# Minibinder variants against a Vibrio response regulator

The target is a DNA-binding response regulator from Vibrio.

Target sequence: MGLDNSSANILLVEDDHDLAQLVEMHLKFQGQNVHTTPSFQAASELVDEKEFDLLVLDRGLPDGDGLDICYQLRKQNNWTPVLMLTARDGEMDKVEGLEAGVDDYITKPFSVLEFQARVRNILRRASQACPSKETISTPNSLSFGELTIDLSCIRYR

Starting binder sequence: SIYRRKIKIMIEFYKIAYEILKSKDKKEARKLLEKLKKVYERYKEIVGEDYQLKEMVKEFIELLEQ

Predicted structure:
Amino acid sequence: MGLDNSSANILLVEDDHDLAQLVEMHLKFQGQNVHTTPSFQAASELVDEKEFDLLVLDRGLPDGDGLDICYQLRKQNNWTPVLMLTARDGEMDKVEGLEAGVDDYITKPFSVLEFQARVRNILRRASQACPSKETISTPNSLSFGELTIDLSCIRYR
Amino acid sequence: SIYRRKIKIMIEFYKIAYEILKSKDKKEARKLLEKLKKVYERYKEIVGEDYQLKEMVKEFIELLEQ
């Protein structure tokens, strides 16, 4: 019974445990399904085994460069959107990203708001042909993106 | 660093917010909300205003402190 059409499946590849935890928790609050791994090798295996709607890749992985995962995907004609997390913001780093076919990048340190805006923008473009339905939230609810939680039903009845 | 401290405070914030959503007891949720307010005050002192976090606190206040 897979009824959740609004959730994207996101792979987060980040070896900084605290940052990964923060990003994962934020995305889950926005109603997304998140799979997190700290390593290049595990990420490479996951992208071969599963389909994702977005890859969020750190460049500075202990066992590899996340940009190389993007190269691998594009070689296979896999155009899953890629958002790079990077401490590198030089002109040569931007050229490398463009040549590898990344969709966007964000430099560390970054705000959760900036991260959310970039993720939302990428996911919107990837769904290009299907307009999102606007739904009116119930009055007693908490909304994060497309996720709506009926607080009156869950907590205090 | 400031960035590292920001990350750790935000993790704490989201953990408490999640516990509020899971809570089945309004008294426990109100205790968690007081903790959430304190965490957000610490965030403000170190980083400054974050309007998404502020709005989350405000919505929980409206729900729990009527």
């Amino acid at each position: 019974m897979g009824l959740d059409n609004s959730s994207a499946n996101i792979l987060l590849v980040e070896d900084d445990h605290d940052l990964a935890q923060l990003v994962e928790m934020h995305l889950k609050f926005q109603g997304q399904n998140v799979h997190t791994t700290p390593s290049f090798q595990a990420a490479s295996e996951l992208v071969d085994e599963k389909e994702f709607d977005l890859l969020v890749l750190d460049r500075g992985l202990p066992d590899g460069d996340g940009l190389d995962i993007c190269y691998q995907l594009r070689k296979q004609n896999n155009w899953t959107p890629v958002l790079m997390l990077t401490a590198r913001d030089g002109e040569m780093d931007k050229v490398e990203g463009l040549e590898a076919g990344v969709d966007d990048y964000i430099t560390k340190p970054f705000s959760v708001l900036e991260f959310q805006a970039r993720v939302r923008n990428i996911l919107r473009r990837a769904s290009q042909a299907c307009p999102s339905k606007e739904t009116i939230s119930t009055p007693n609810s908490l909304s994060f993106g497309e996720l709506t939680i009926d607080l009156s039903c869950i907590r205090y009845r | 660093s400031i960035y590292r401290r920001k990350i750790k405070i935000m993790i704490e914030f989201y953990k408490i917010a999640y516990e509020i959503l899971k809570s089945k007891d309004k008294k426990e949720a109100r205790k968690l909300l007081e903790k959430l307010k304190k965490v957000y005050e610490r965030y403000k002192e170190i980083v400054g205003e974050d309007y998404q976090l502020k709005e989350m606190v405000k919505e929980f206040i409206e729900l729990l402190e009527q």

All structures and effects on binding described here are computed, so they are plausible estimates rather than measurements.

## 1. Y14Q

Y14Q is predicted to bind worse than the starting design. On the binder's first helix, Y14 rests against target L22, M25, H26 and F29 and hydrogen-bonds to H26. With glutamine, the complex cannot be placed reliably. A smaller, polar side chain probably cannot cover this largely hydrophobic patch, and the starting design remains the current lead.

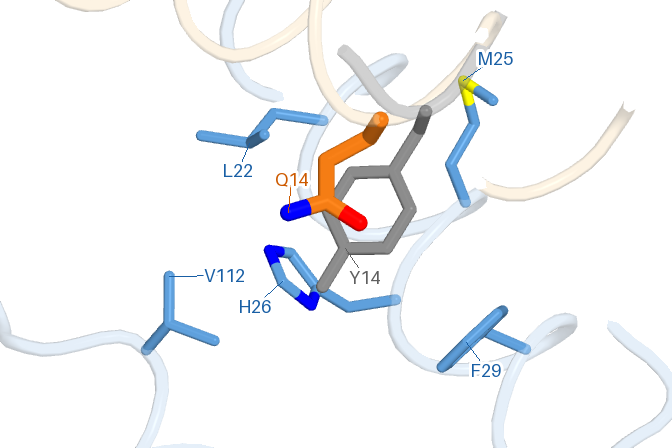
Y14Q beside target L22, M25, H26 and F29, with the old side chain gray, the new one orange and target residues blue. These views use one predicted model apiece and draw its polar contacts as dashes; the text counts only contacts that most of the models share.

## 2. F60Y + L64Y

The predicted effect of F60Y + L64Y is negative. On the binder's third helix, F60 touches target L142 and L64 touches target Y156, but the variant has no dependable binding geometry. Added bulk or hydroxyl groups may suit these contacts poorly. Neither mutation can be blamed individually, and both are dropped.

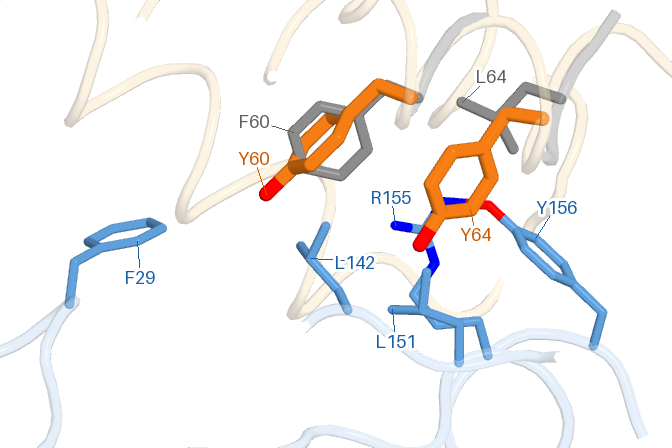
F60Y + L64Y laid onto the earlier design's pose, near target L142 and Y156.

## 3. Q52F

Q52F brings a large predicted gain. On the third helix, Q52 touches target L113 and hydrogen-bonds to target Q116; phenylalanine instead meets target H26, V112 and I154. Burying an aromatic ring there seems to outweigh the lost hydrogen bond. Binder Y18 also gains contact with target M25 and hydrogen bonds to the backbone of M25 and F29. This variant becomes the current lead.

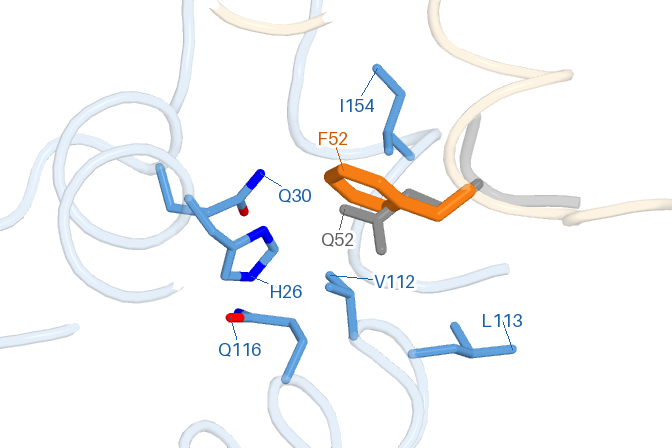
Q52F among target H26, V112, L113, Q116 and I154.

## 4. L21E + D50N

With L21E + D50N, the modelled interface deteriorates sharply. Binder L21, on the first helix, lies against target F29 and L142, while glutamate keeps only F29. Binder F60 loses F29, although F52 gains target L113. Binder loop position 50 has no stable contact either way. A charge among hydrophobic groups is the likelier cause, though it is not tested alone. Neither mutation is kept.

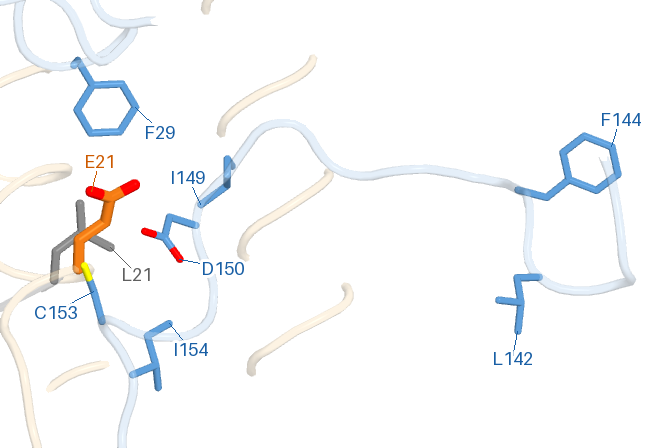
L21E near target F29, L142 and F144.

## 5. E55N

E55N ranks lower than the current lead and is set aside. Glutamate on the third helix only grazes target I154, and asparagine makes no lasting contact. Again binder F52 gains target L113 while F60 loses target F29. These small changes do not clearly explain the loss.

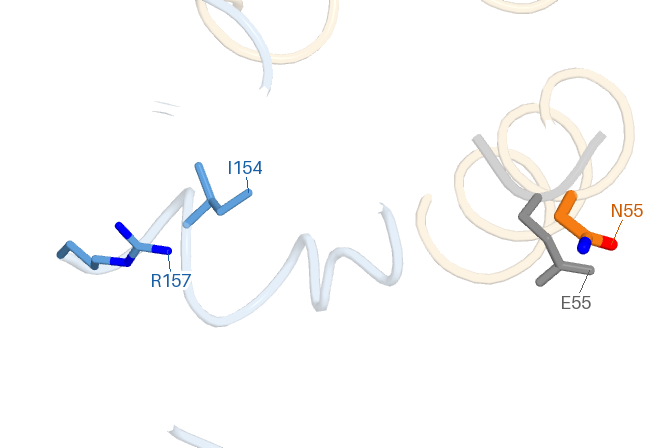
E55N near target I154 and R157.

## 6. M10Q + Y18L + Q66N

The modelled interface improves with M10Q + Y18L + Q66N, and the variant becomes the current lead. On the first helix, Q10 keeps methionine's contact with target L22 but not V112. Binder L18 gives up tyrosine's hydrogen bonds and lies against target M25, K28 and F29. Binder I7 loses target L19, and terminal position 66 stays off the interface. The contacts offer no clear reason for the gain, but those hydrogen bonds appear dispensable.

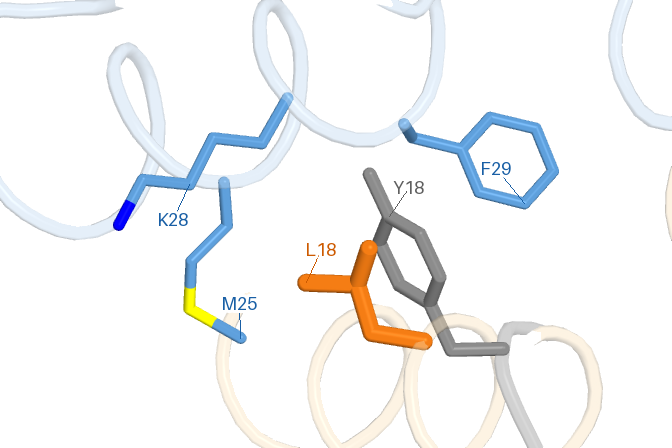
Y18L beside target M25, K28 and F29.

## 7. K8R + V47G + E55N

K8R + V47G + E55N is predicted to bind better, and all three mutations are carried forward. Arginine preserves the first helix's salt bridge to target D18, while binder positions 47, in a loop, and 55 have no stable contacts before or after. The binder repositions: I7, K26 and Y51 gain target L19, Y156 and L113, respectively, and L18 loses its close contacts. The new fit may explain the gain, but no single mutation earns the credit. E55N, unfavorable alone earlier, is at least tolerated in this setting.

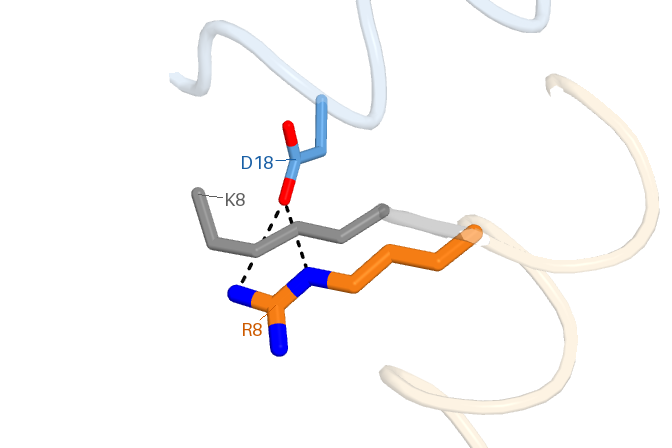
K8R beside target D18.

## 8. Y3F

Y3F leaves predicted binding essentially unchanged. Either ring, at the start of the first helix, rests on target loop residue P109, so the hydroxyl appears to add little. The current lead keeps Y3.

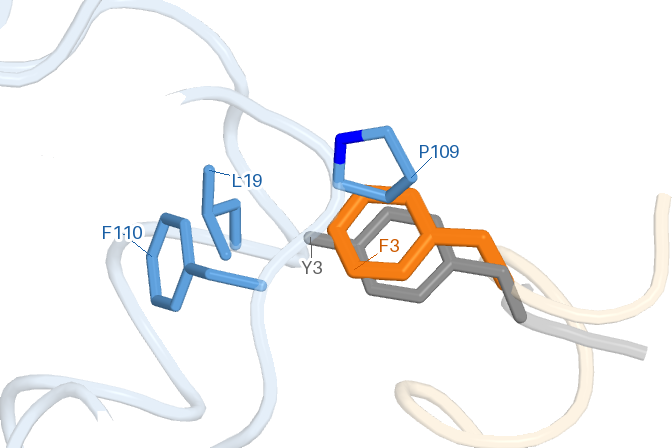
Y3F near target L19, P109 and F110.

## 9. E49Q + F52L + L63K

E49Q + F52L + L63K gives a predicted loss. Binder F52 now sits against target H26, L113 and Q116; leucine meets V112 and I149 instead as the binder shifts. On the third helix, K63 only brushes target L151, where leucine contacted I154. Binder loop position 49 loses a faint contact with target L113.

Binder L18 regains target M25 and F29, and D50 hydrogen-bonds to the backbone of target V112, but these do not compensate. Losing the ring is a plausible, unisolated cause. The variant is discarded.

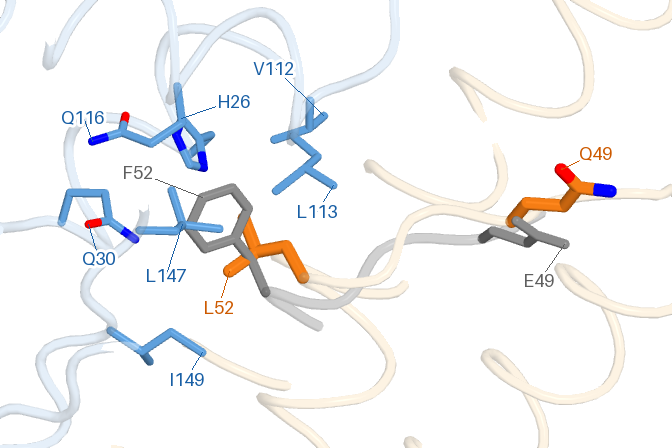
F52L + E49Q near target H26, V112, L113, Q116 and I149.

## 10. I20V + D50N

I20V + D50N ranks higher and becomes the current lead. Binder position 20, on the first helix, has no stable target contact with either residue. In the binder's loop, D50 lies against target L113 and N50 against V112. A neutral amide may suit these hydrophobic neighbors better than a carboxylate, though I20V could also contribute. The result adds to the suspicion that L21E caused the loss in variant 4.

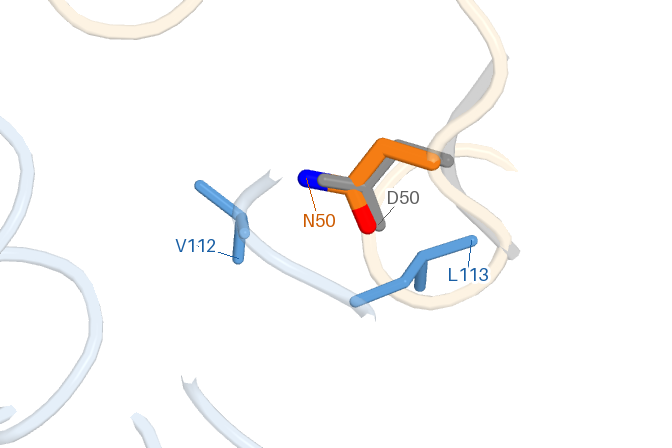
D50N beside target V112 and L113.

## 11. K15Q + L21I + L63K

The predicted effect of K15Q + L21I + L63K is neutral, so the current lead stands. On the first helix, Q15 retains lysine's contact with target M25. As the binder shifts, position 21 trades target I149 and I154 for F29, L142 and F144, and position 63 trades I154 for L147 and I149. Binder F52 gains target I154 and R155, and M56 gains I154. This hydrophobic surface seems to accept more than one arrangement.

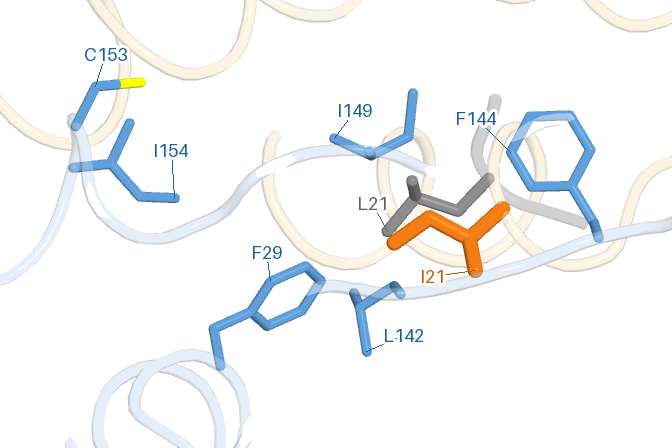
L21I among target F29, L142, F144, I149 and I154.

## 12. L18A + F52Y

L18A + F52Y ranks level with the current lead and is not adopted. Binder position 18 only skims target F29 with either side chain. Binder Y52 keeps phenylalanine's contacts with target H26, Q30, L113 and Q116 and adds a hydrogen bond to R120. The ring appears to matter more than the extra bond.

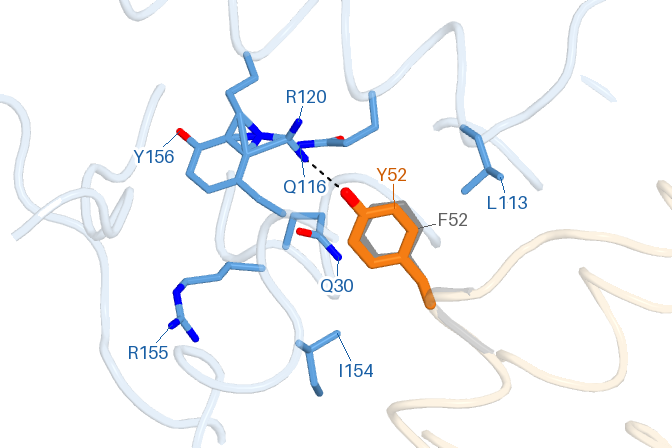
F52Y near target Q30, L113, Q116 and R120.

## 13. R8K

Predicted binding holds steady with R8K, and R8 stays. Lysine also forms the salt bridge to target D18, while a shift brings binder E59 against target I154. Either positive side chain seems adequate, which suggests that K8R did not drive the gain in variant 7.

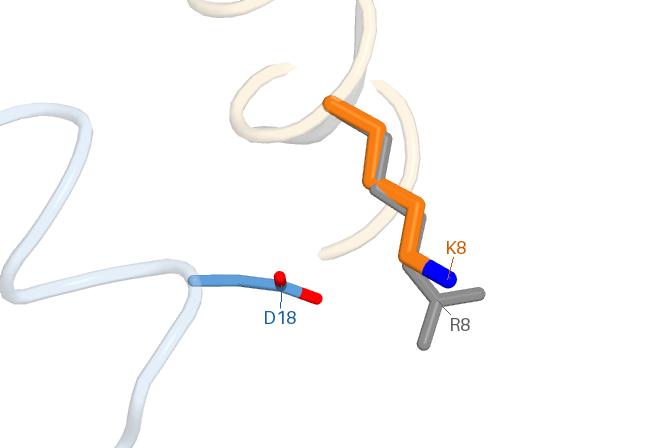
R8K beside target D18.

## 14. Y14R + K26A + F52L

Y14R + K26A + F52L is predicted to bind far worse and is dropped. The model finds no reliable arrangement for the complex. The mutations remove both aromatic rings that meet target H26, along with the side chain of K26, on the binder's second helix, that touches target Y156. Arginine probably suits the hydrophobic patch under Y14 poorly, but the individual effects cannot be separated.

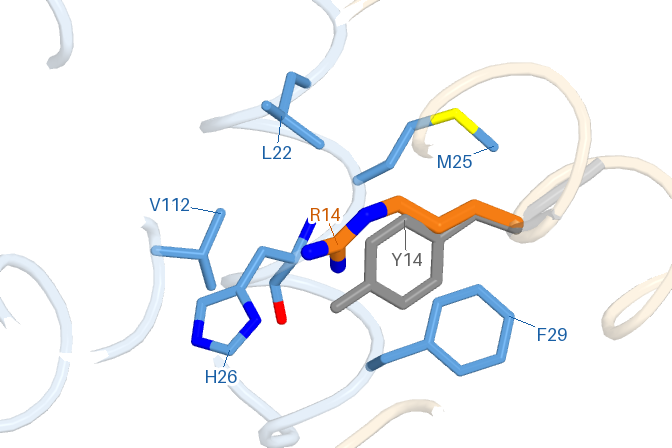
Y14R laid onto the earlier design's pose, near target L22, M25, H26 and F29.

## 15. K26R

K26R makes no appreciable difference to the ranking. Arginine keeps the charge but loses lysine's contact with target Y156, suggesting that this contact contributes little. The current lead retains K26.

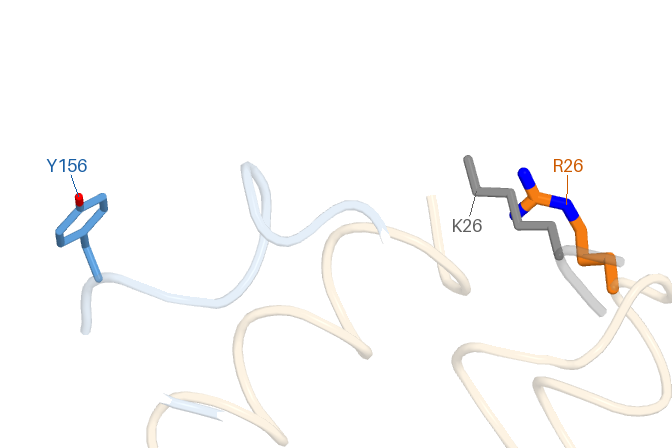
K26R near target Y156.

## 16. K26D

The predicted effect of K26D is negligible, and it is not taken up. Aspartate also loses target Y156 and reverses the charge. Binder position 26 therefore looks permissive, making K26A an unlikely cause of the loss in variant 14.

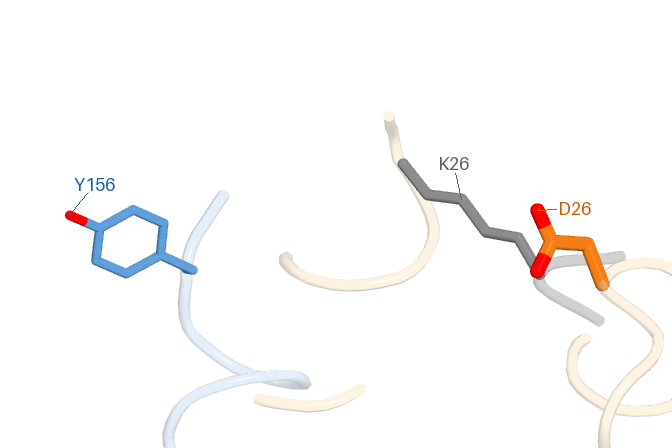
K26D near target Y156.

## 17. K24M + E59R + L64Q

With K24M + E59R + L64Q, the modelled interface is about as good as before. Binder M24, in a loop, and R59, on the third helix, make only glancing new contacts with target R157 and L151, respectively. Binder Q64 keeps leucine's contact with target Y156. Elsewhere, the backbone of binder V20 hydrogen-bonds to Y156, binder K22 gains target L147, and K15 loses target M25. These changes seem minor or offsetting, and the current lead is unchanged.

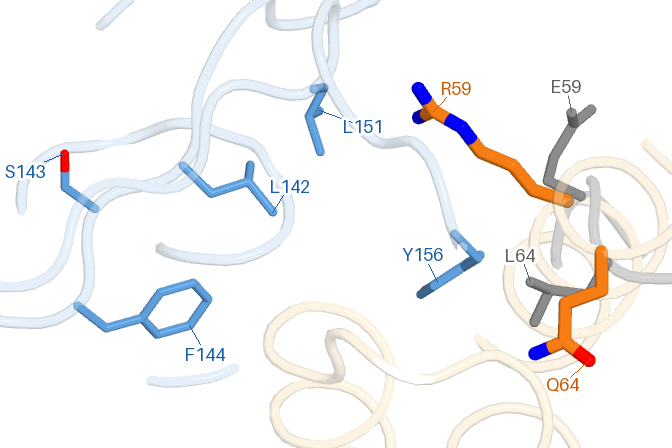
E59R + L64Q near target L142, L151 and Y156.

## 18. Y14F + N50R + F52L

Y14F + N50R + F52L produces a large predicted loss and is not kept. Binder F14 still meets target M25, H26 and F29 but loses L22 and the hydrogen bond to H26. Binder R50 leaves target V112, and L52 retains only H26. Binder K15 and A17 also lose target M25 and F29, respectively. The loss probably reflects thinner packing at several sites and cannot be assigned to the missing hydroxyl alone.

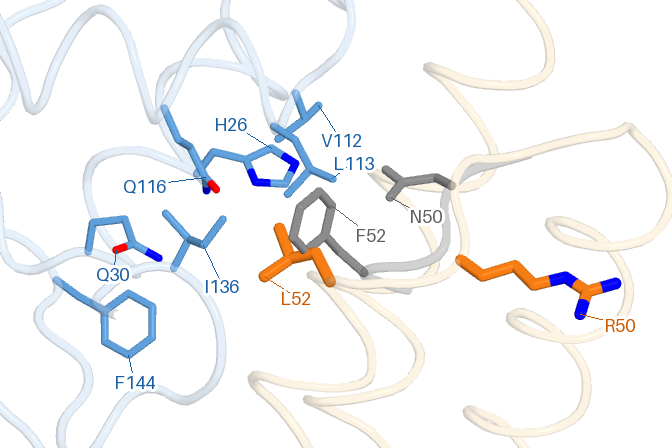
F52L + N50R near target H26, Q30, V112, L113 and Q116.

## The final design

Variant 10 is the best overall, ranking far higher than the start, with a confidently predicted interface. It carries K8R + M10Q + Y18L + I20V + V47G + D50N + Q52F + E55N + Q66N.

Final binder sequence: SIYRRKIRIQIEFYKIALEVLKSKDKKEARKLLEKLKKVYERYKEIGGENYFLKNMVKEFIELLEN

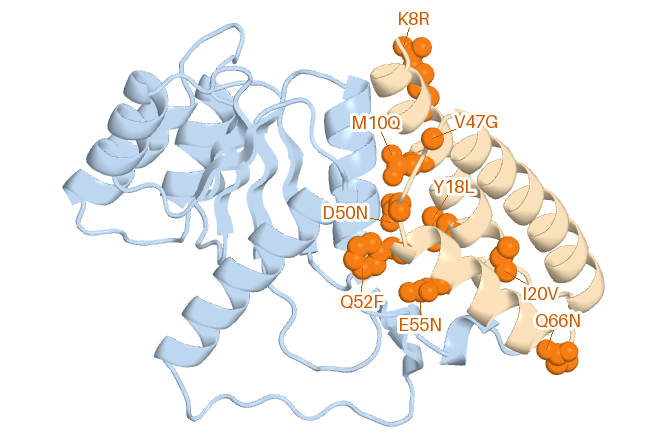
The whole final complex, with the target pale blue, the binder pale orange and side chains that differ from the start as orange spheres.

## What this target wants from a binder

The predictions favor two aromatic anchors on the binder. Tyrosine at 14 covers target L22, M25 and F29 and hydrogen-bonds to H26. Phenylalanine or tyrosine at 52 lies against target H26, Q30, L113 and Q116.

Around them, the modelled interface uses binder I7 and I11 against target L22 and its neighbors, an aromatic ring at 3 against target P109, and leucine or isoleucine at 21 against hydrophobic target residues. Binder R4 pairs with target D16 and D18, and either lysine or arginine at 8 pairs with D18. Asparagine at binder position 50 is favored tentatively, while position 26 tolerates either charge.

The predictions argue against replacing Y14, shrinking position 52 to leucine, placing glutamate at 21, or introducing tyrosines at 60 and 64 together. Of these, only the loss from replacing Y14, with glutamine, is shown by a single mutation.